The target is an Arc family DNA-binding protein from Paracoccus: MAYCLIMAQESESRSLDKVIVRLPDGMRDRIKAAAEANNRSMNAEIVATLEKEYPAPVPEVPEFDRIYALMSHIHAAETEEEQDIRMREANMVLDAADAPIRLQFSAERDYQGKRQIFMAMAPLGAIRRR

The starting design is a 91-residue minibinder: MSEFEKIKKEMKEEGMYGPIQPDPDGLGILVNFGAIEKFSIKELEFLIKFLKRMKEYIEKMKDEEERKEQLKAIEKLIKLAKARLKELKSQ

In silico complex, binder last:
């Protein structure tokens, strides 16, 4: 009981900020009532309210110019190993934004032996790997 | 047969099922008709805006023959995405 709570607390405490606030009379009860109405803890209610008022920046889906710059950056690498690294990094950006486009190398090279980079169109759920 | 399916069939018959490369360095787009069919309205609106911007890059290509070929393909792809968007909005 106490041992299990301590372990869970330490894990979560190391990854989250903590602040102590003093509430006006009656506010704790109002927050608790709202949390119960929303079927969640008082802490979750407070966090949800703060996220609504102070939302984290949401990654914007990259526009064409940004994706084209990513493709150019991959293509400009001096070695194919570095191209692979840059491809993975570019797709991490696209995945984080839930973009409906991912980048990939063709399985075949062009008639000049150069690697080809393509934008692959897919539904967001079909692209995400996890 | 819907407009989307007609355009898709035309693109297949004309051999436009393949990469569209606005840059001779091999930067292009791979058409996946199945993916377009699965896109939501919001994803299609994003895609159409995206493709119109890509068309502007293609219009700046120096090679006139390649530019004409890529413009034909990108315009068909925009038309395909618009046709699918129209289908979804009428449902």
């Amino acid at each position: 009981m106490a041992y299990c709570l301590i372990m869970a607390q330490e894990s979560e405490s190391r990854s989250l900020d903590k602040v102590i606030v003093r509430l006006p009379d009656g506010m704790r009860d109002r927050i608790k009532a709202a949390a119960e109405a929303n079927n969640r803890s008082m802490n979750a209610e407070i966090v949800a309210t703060l996220e609504k008022e102070y939302p984290a920046p949401v990654p914007e889906v990259p526009e064409f110019d940004r994706i084209y710059a990513l493709m150019s950056h991959i293509h400009a690498a001096e070695t194919e190993e570095e191209q692979d690294i840059r491809m993975r990094e570019a797709n991490m950006v696209l995945d984080a934004a839930d973009a409906p486009i991912r980048l990939q190398f063709s399985a075949e090279r062009d008639y000049q032996g150069k690697r080809q980079i393509f934008m692959a169109m897919a539904p967001l759920g079909a692209i995400r790997r996890r | 047969m819907s407009e989307f399916e007609k355009i898709k069939k035309e693109m297949k018959e004309e051999g436009m099922y393949g990469p569209i490369q606005p840059d001779p360095d091999g930067l292009g787009i791979l058409v996946n008709f199945g993916a377009i069919e699965k896109f939501s309205i919001k994803e299609l609106e994003f895609l159409i805006k995206f493709l119109k911007r890509m068309k502007e890059y293609i219009e700046k290509m120096k090679d006139e023959e390649e530019r004409k070929e890529q413009l034909k393909a990108i315009e068909k792809l925009i038309k395909l995405a618009k046709a699918r968007l129209k289908e979804l909005k009428s449902q």

The binder's second strand pairs with a target strand through backbone hydrogen bonds to I117 and M119. The loop that follows covers target M121, A122 and P123, and the binder's second helix lies across a mostly hydrophobic patch including target F64, I67, P100 and I101. Every structure and outcome here is computed, not measured. Each new design is built from, and compared with, the best so far, called the working design.

## Design 1

The first replacements are Q21->V/F46->V/R53->Y. Q21 hydrogen-bonds to target Q116 and touches F118, F46 rests on target V61, P100 and I101, and R53 lies against target F64 while forming a salt bridge with D65.

Under these replacements, predicted binding is far worse, and no reliable pose emerges. Giving up polar partners and hydrophobic bulk together may be too costly.

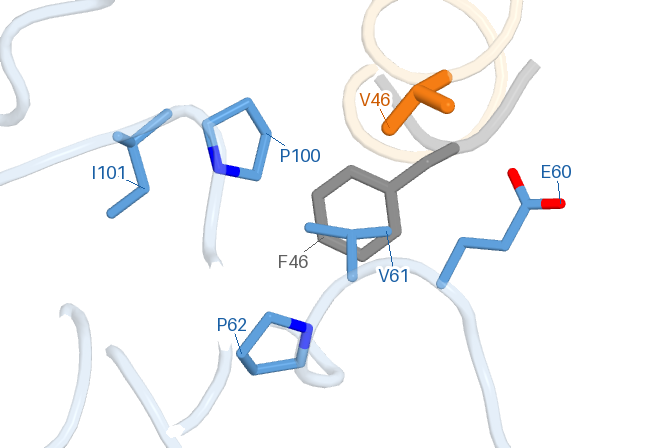
F46->V near target V61, P100 and I101, with the old side chain gray, the new one orange and target residues blue. Dashes in these pictures mark polar contacts in a single prediction; the text follows the consensus of the predictions, so the two can differ.

## Design 2

In E43->I/F46->E/Y57->R, E43 only grazes target P100 and L124, while F46 sits on the hydrophobic patch. Y57 packs against target F64 and Y68 and hydrogen-bonds to D65.

The computed verdict is that binding worsens, again without a trustworthy pose. A charge at position 46 plausibly suits its nonpolar neighbors poorly.

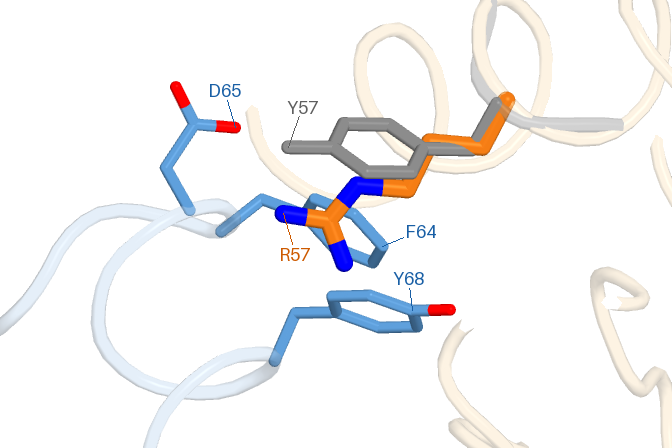
Y57->R, laid onto the earlier pose, with target F64, D65 and Y68.

## Design 3

Next is D25->N/M54->A. D25 has a backbone hydrogen bond with target H75, and M54 touches target F64.

Predicted affinity goes up, and this becomes the working design. N25 only brushes H75, while A54 still reaches F64, so a long side chain seems unnecessary there. The contacts do not explain the gain.

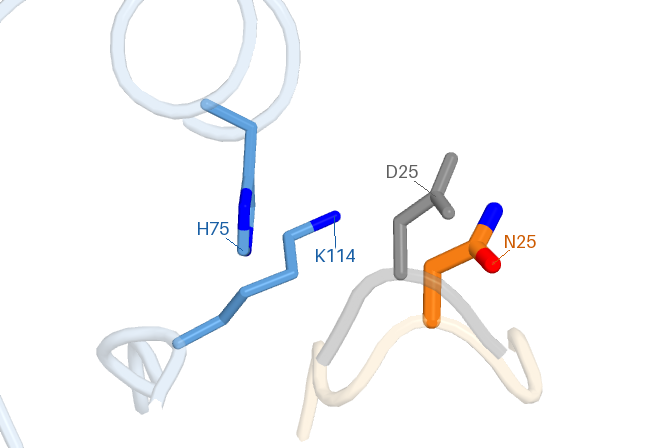
D25->N with target H75 and K114.

## Design 4

A35->P/F50->N/Y57->F changes A35, which touches target M121, and F50, which nestles among target F64, I67, I101 and M119. It also removes the hydroxyl from Y57, the partner of target D65.

With these replacements, modelled binding is far worse. P35 moves to P123, N50 keeps only F64, and F57 loses the hydrogen bond. A new salt bridge from binder K49 to target E63 does not compensate. A small polar residue probably leaves the hydrophobic hollow at position 50 underfilled.

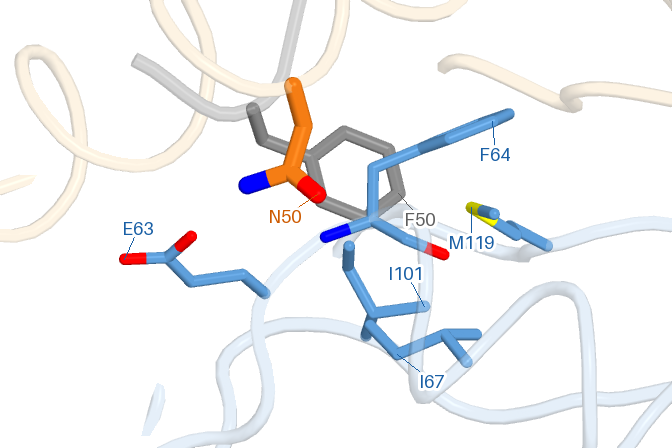
F50->N with target F64, I67, I101 and M119.

## Design 5

P22->Y/L30->R/Y57->R/L77->F alters P22, barely against target F64, and L30, which packs on target F118 and pairs with the M119 backbone. Y57 holds target F64, Y68 and D65, and L77 touches target M121.

The predicted verdict is weaker binding. R30 keeps its predecessor's contacts and R57 forms a salt bridge with D65, but neither new aromatic finds a steady partner. Binder G28 loses its backbone bond to M119, so disturbed strand pairing may contribute.

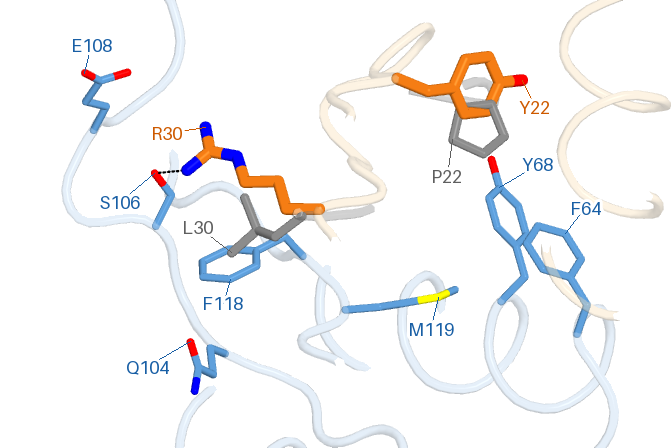
L30->R and P22->Y with target residues including F64, Y68, F118 and M119.

## Design 6

In Q21->N/F39->L/F50->K, Q21 by now only skims target Q116. F39 covers target P100 and M121 through P123, and F50 fills its hollow beside target F64.

Computed affinity falls sharply, and the binder cannot be placed with confidence. Burying a lysine among hydrophobic residues is a likely cost.

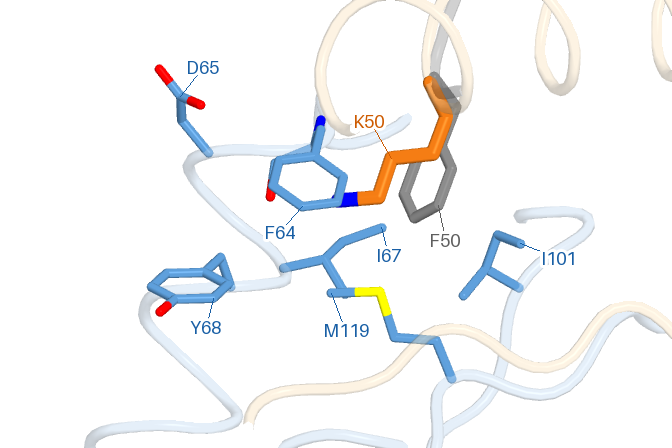
F50->K, laid onto the earlier pose, with target F64, I67, I101 and M119.

## Design 7

L27->I/L30->F/I36->E/F39->N runs along the strand and loop. L27 touches target M71 and H75, L30 lies on target F118, and I36 and F39 both cover target M121.

Under this set, binding is predicted to be worse. The pose shifts, with I27 adding Y68 and S72 and F30 staying on F118. However, E36 has no steady contact and N39 hardly reaches M121. Polar side chains probably make a poor cover for that methionine.

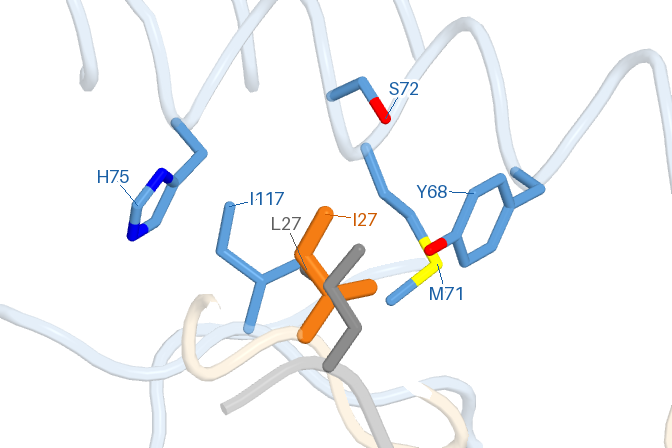
L27->I with target Y68, M71, S72, H75 and I117.

## Design 8

G28->Y/F39->Q/E43->W/F50->W involves G28, paired with the backbone of target I117 and M119. F39 and E43 both touch target P100, and F50 occupies the hollow.

The modelled verdict is much weaker binding. Y28 keeps the pairing and adds Q116 and F118, and W43 adds V61. Yet Q39 barely meets the target, W50 loses I67, and binder I29, I36 and L77 slip off M119 or M121. New peripheral contacts apparently cannot replace central packing.

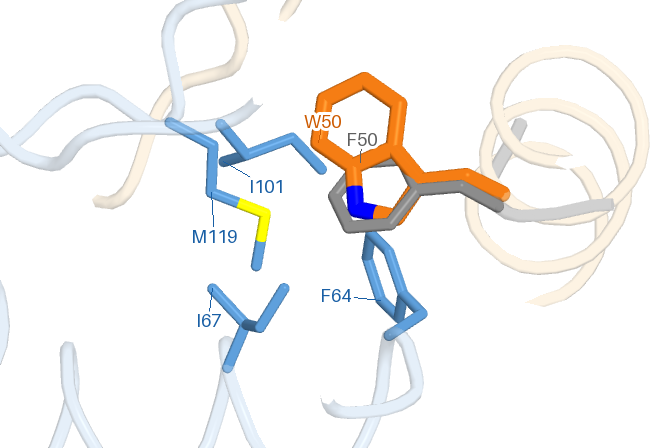
F50->W with target F64, I67, I101 and M119.

## Design 9

In I29->V/L30->S/F39->Y/Y57->L, I29 rests on target M119 and L30 on F118. F39 spans target P100 and M121 through P123, and Y57 holds target F64, Y68 and D65.

Predicted affinity drops steeply. S30 keeps its contacts, but V29 barely reaches M119 and L57 retains only F64. Y39 gains a hydrogen bond to the A122 backbone while leaving both prolines. Thinner packing at several sites is the likely cause.

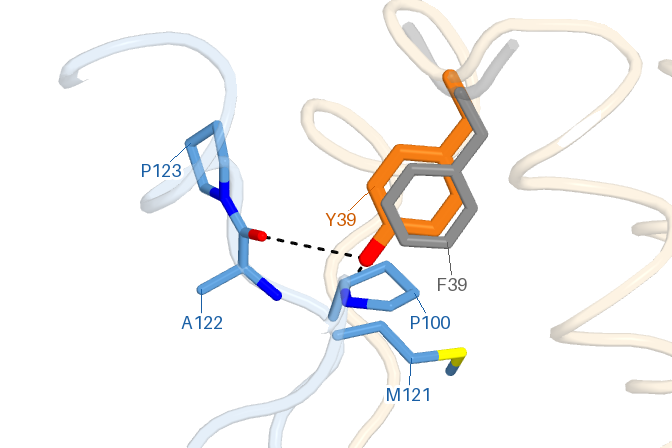
F39->Y with target P100, M121, A122 and P123.

## Design 10

P19->E/P22->I replaces two prolines. P19 packs against target F118, and P22 grazes target F64.

With this pair, computed binding is worse. E19 hardly touches F118, and I22 has no steady partner. The pose shifts, bringing binder N25 onto target Y68 but detaching binder G28 and I29 from M119, which may be the greater effect.

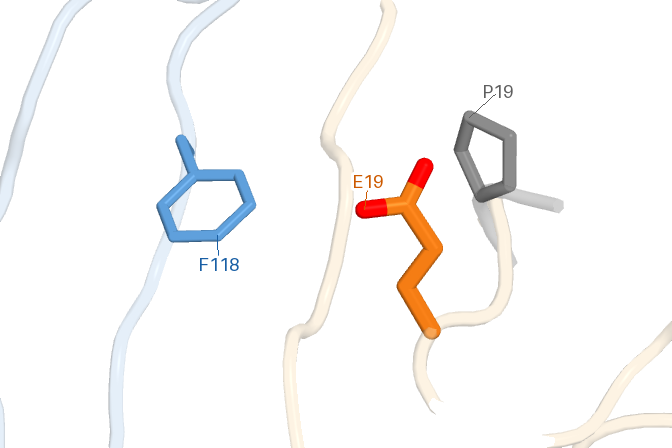
P19->E with target F118, the old binder laid onto the new pose.

## Design 11

In L30->I/K38->E/L47->M, L30 touches target F118 and pairs with M119. K38 has no steady contact in the working design, and L47 touches target M121.

The predicted verdict is improved binding, making this the working design. In a shifted pose, I30 adds packing on A120, and both it and binder N32 form backbone bonds with M121. E38 lies on P123 and makes a salt bridge with target R129, while M47 stays on M121. Isoleucine favors strands, and the longer pairing and new charge pair plausibly outweigh some lost loop packing, though no replacement is isolated.

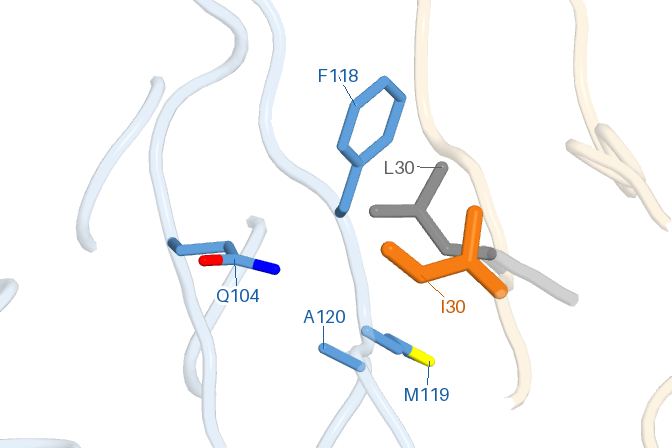
L30->I with target Q104, F118, M119 and A120.

## Design 12

I30->V/A35->P shortens I30, which packs on target F118 and A120 and pairs with M119 and M121. It also stiffens the loop at A35, beside target P123.

Modelled affinity goes down. P35 keeps P123, but the pose moves, V30 loses A120 and M121, and binder G28 unpairs from M119. The smaller side chain may seat the strand less securely.

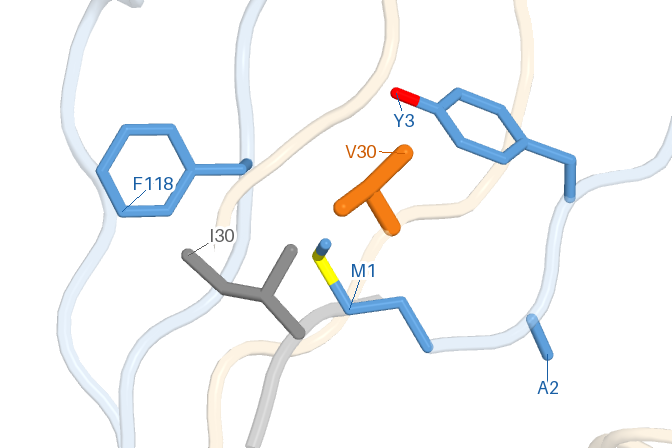
I30->V with target F118 and M1 through Y3, the old binder laid onto the new pose.

## Design 13

I30->V/E38->F combines the same shortening, over target F118 and A120, with replacement of E38, the partner of target P123 and R129.

Under these replacements, predicted binding is worse. V30 keeps its backbone bonds this time but again misses A120, and binder N32 unpairs from M121 as the pose shifts. F38 only brushes P123 and cannot form a salt bridge. Either replacement could be responsible.

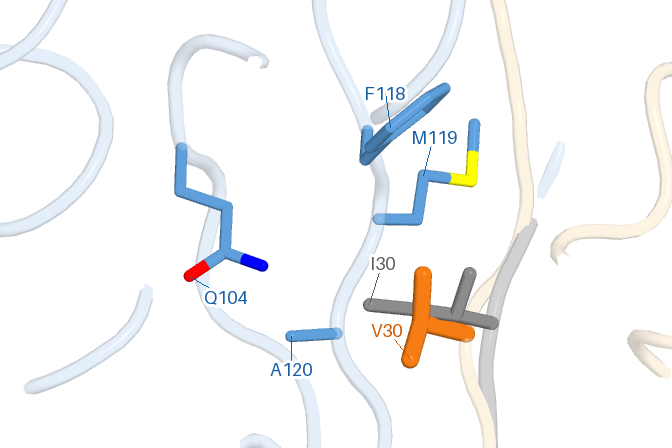
I30->V with target Q104, F118, M119 and A120.

## Design 14

I30->Q/E43->D again changes the residue over target F118 and A120. E43 now packs on target P100 and P123 and hydrogen-bonds to the L124 backbone.

The computed verdict is weaker binding. In an altered pose, Q30 keeps only its backbone bond to M119, D43 keeps only P100, and binder E38 loses R129. Glutamine probably packs poorly here, and aspartate may be too short to reach L124.

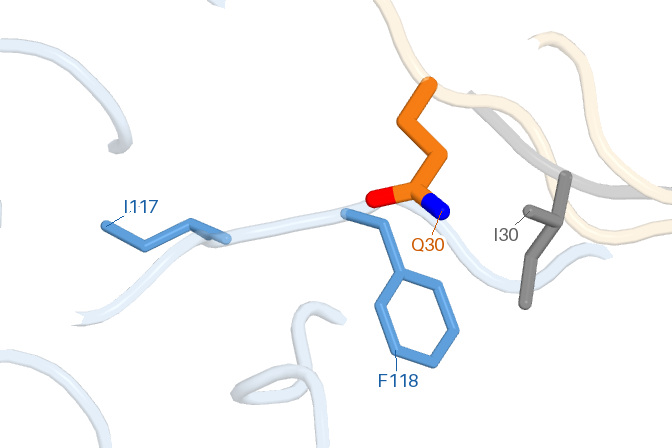
I30->Q with target I117 and F118, the old binder laid onto the new pose.

## Design 15

In Y17->N/P19->E/P22->I/F46->I, neither Y17 nor P22 has a steady target contact. P19 touches target F118, and F46 covers target V61, P100 and I101.

Predicted affinity rises, and this becomes the working design. N17 remains unengaged, E19 packs on F118, I22 reaches Y68, and I46 keeps V61 and P100. The pose shifts so that binder N25 and L27 engage H75, with L27 also meeting I117. The same proline replacements fared worse in design 10, so their effect seems to depend on the other replacements, new or inherited.

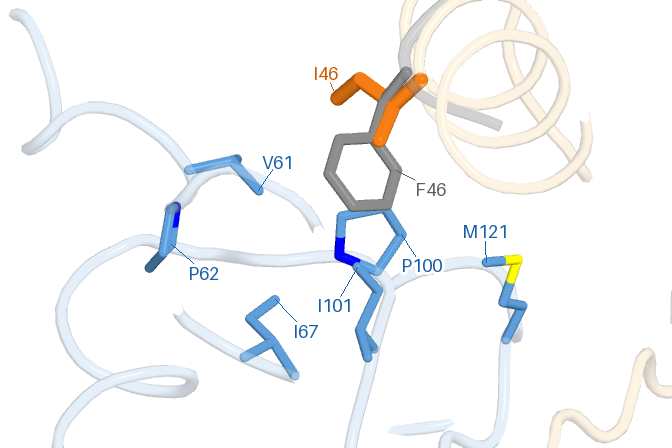
F46->I with target V61, I67, P100, I101 and M121.

## Design 16

E38->Q/A54->D neutralizes E38, which lies on target P123 and pairs with R129, and puts a charge at A54, against target F64.

With this pair, modelled binding is far worse, and no dependable pose is found. Losing the salt bridge could contribute, as could placing a carboxylate against an aromatic ring and near acidic target D65.

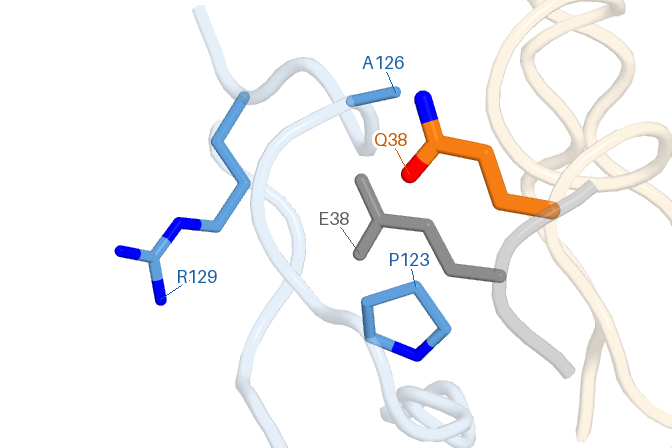
E38->Q with target P123, A126 and R129.

## Design 17

In L27->K/E43->I, L27 sits among target Y68, M71, H75 and I117. E43 touches target P100 and P123 and bonds to the L124 backbone.

The predicted verdict is much weaker binding, with the pose uncertain. Lysine probably suits that largely nonpolar pocket poorly, and isoleucine cannot make glutamate's side-chain hydrogen bonds.

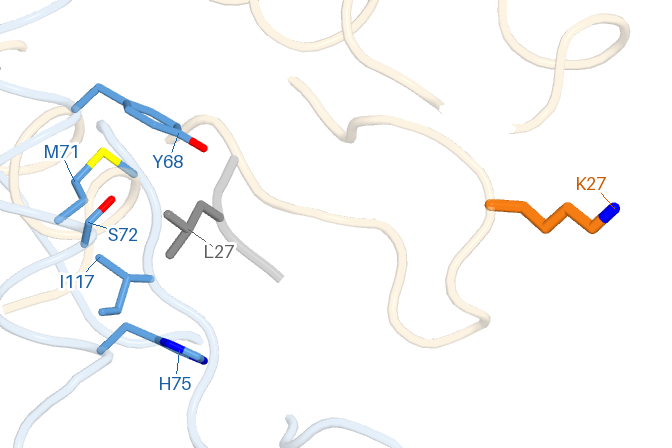
L27->K, laid onto the earlier pose, with target Y68, M71, S72, H75 and I117.

## Design 18

G28->N/E38->L/Y57->F changes the partners of the target I117 and M119 backbone, of target R129 and of target D65, respectively.

Computed affinity goes down. N28 touches Q116 but no longer pairs with the strand, and binder G26 unpairs too. L38 and F57 keep their packing without the polar bonds. Hydrophobic contact alone seems insufficient to replace them.

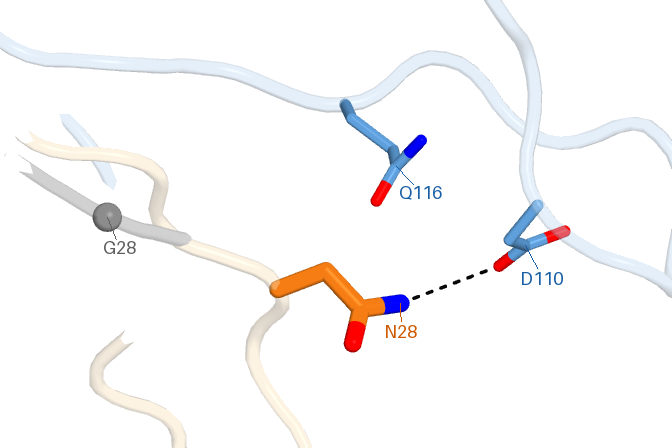
G28->N with target D110 and Q116, the old binder laid onto the new pose.

## Design 19

In N25->H/F39->L/F50->L, N25 has a backbone bond with target H75, and F39 covers target M121 through P123. F50 contacts target E63, F64, I67, I101, M119 and M121.

Under these replacements, predicted binding is far worse. H25 only grazes Y68, L39 keeps just P123, and L50 misses both methionines. Binder I29 also leaves them, and E38 loses R129. Leucine probably lacks the reach of the phenylalanines.

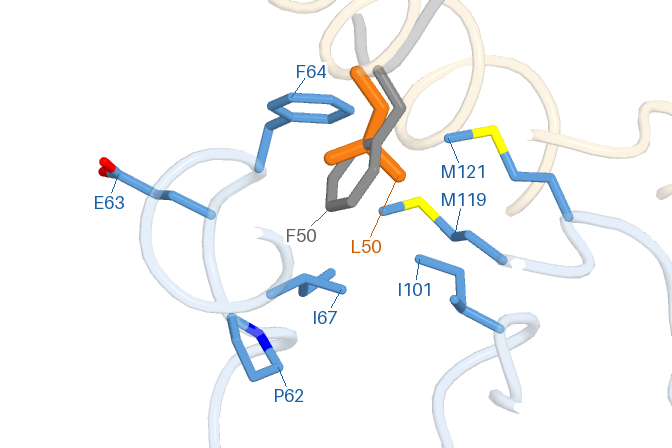
F50->L with target F64, I67, I101, M119 and M121.

## What the target wants

The best overall is design 15, which carries forward the replacements of designs 3 and 11. It has a confidently modelled interface and is predicted to bind far better than the start.

Its sequence is: MSEFEKIKKEMKEEGMNGEIQIDPNGLGIIVNFGAIEEFSIKELEIMIKFLKRAKEYIEKMKDEEERKEQLKAIEKLIKLAKARLKELKSQ

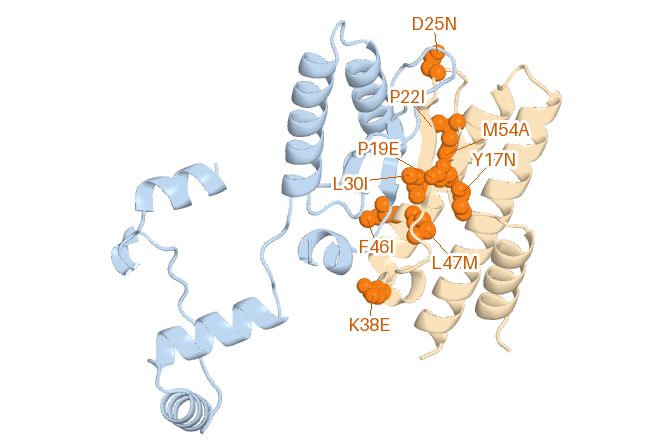
The final complex, with the target pale blue, the binder pale orange and side chains that differ from the start as orange spheres.

Replacements always came in groups, so preferences at single positions are inferences. The predictions favor a binder whose residues 26 to 32 pair with the target backbone from I117 to M121, with glycine at 28, leucine at 27 and isoleucine at 29 and 30. They favor phenylalanine at 39 and 50, covering target M121 and the hollow between F64 and M119. Isoleucine serves at 46, methionine at 47 and alanine at 54.

Around that hydrophobic center, the favored binder offers E38 to target R129, E43 to the target L124 backbone, and R53 and Y57 to target D65. The predictions argue against charges at 27, 46, 50 and 54, against smaller or polar residues at 30 and 39, and against gaining edge contacts at the expense of strand pairing or the packing on target M119 and M121.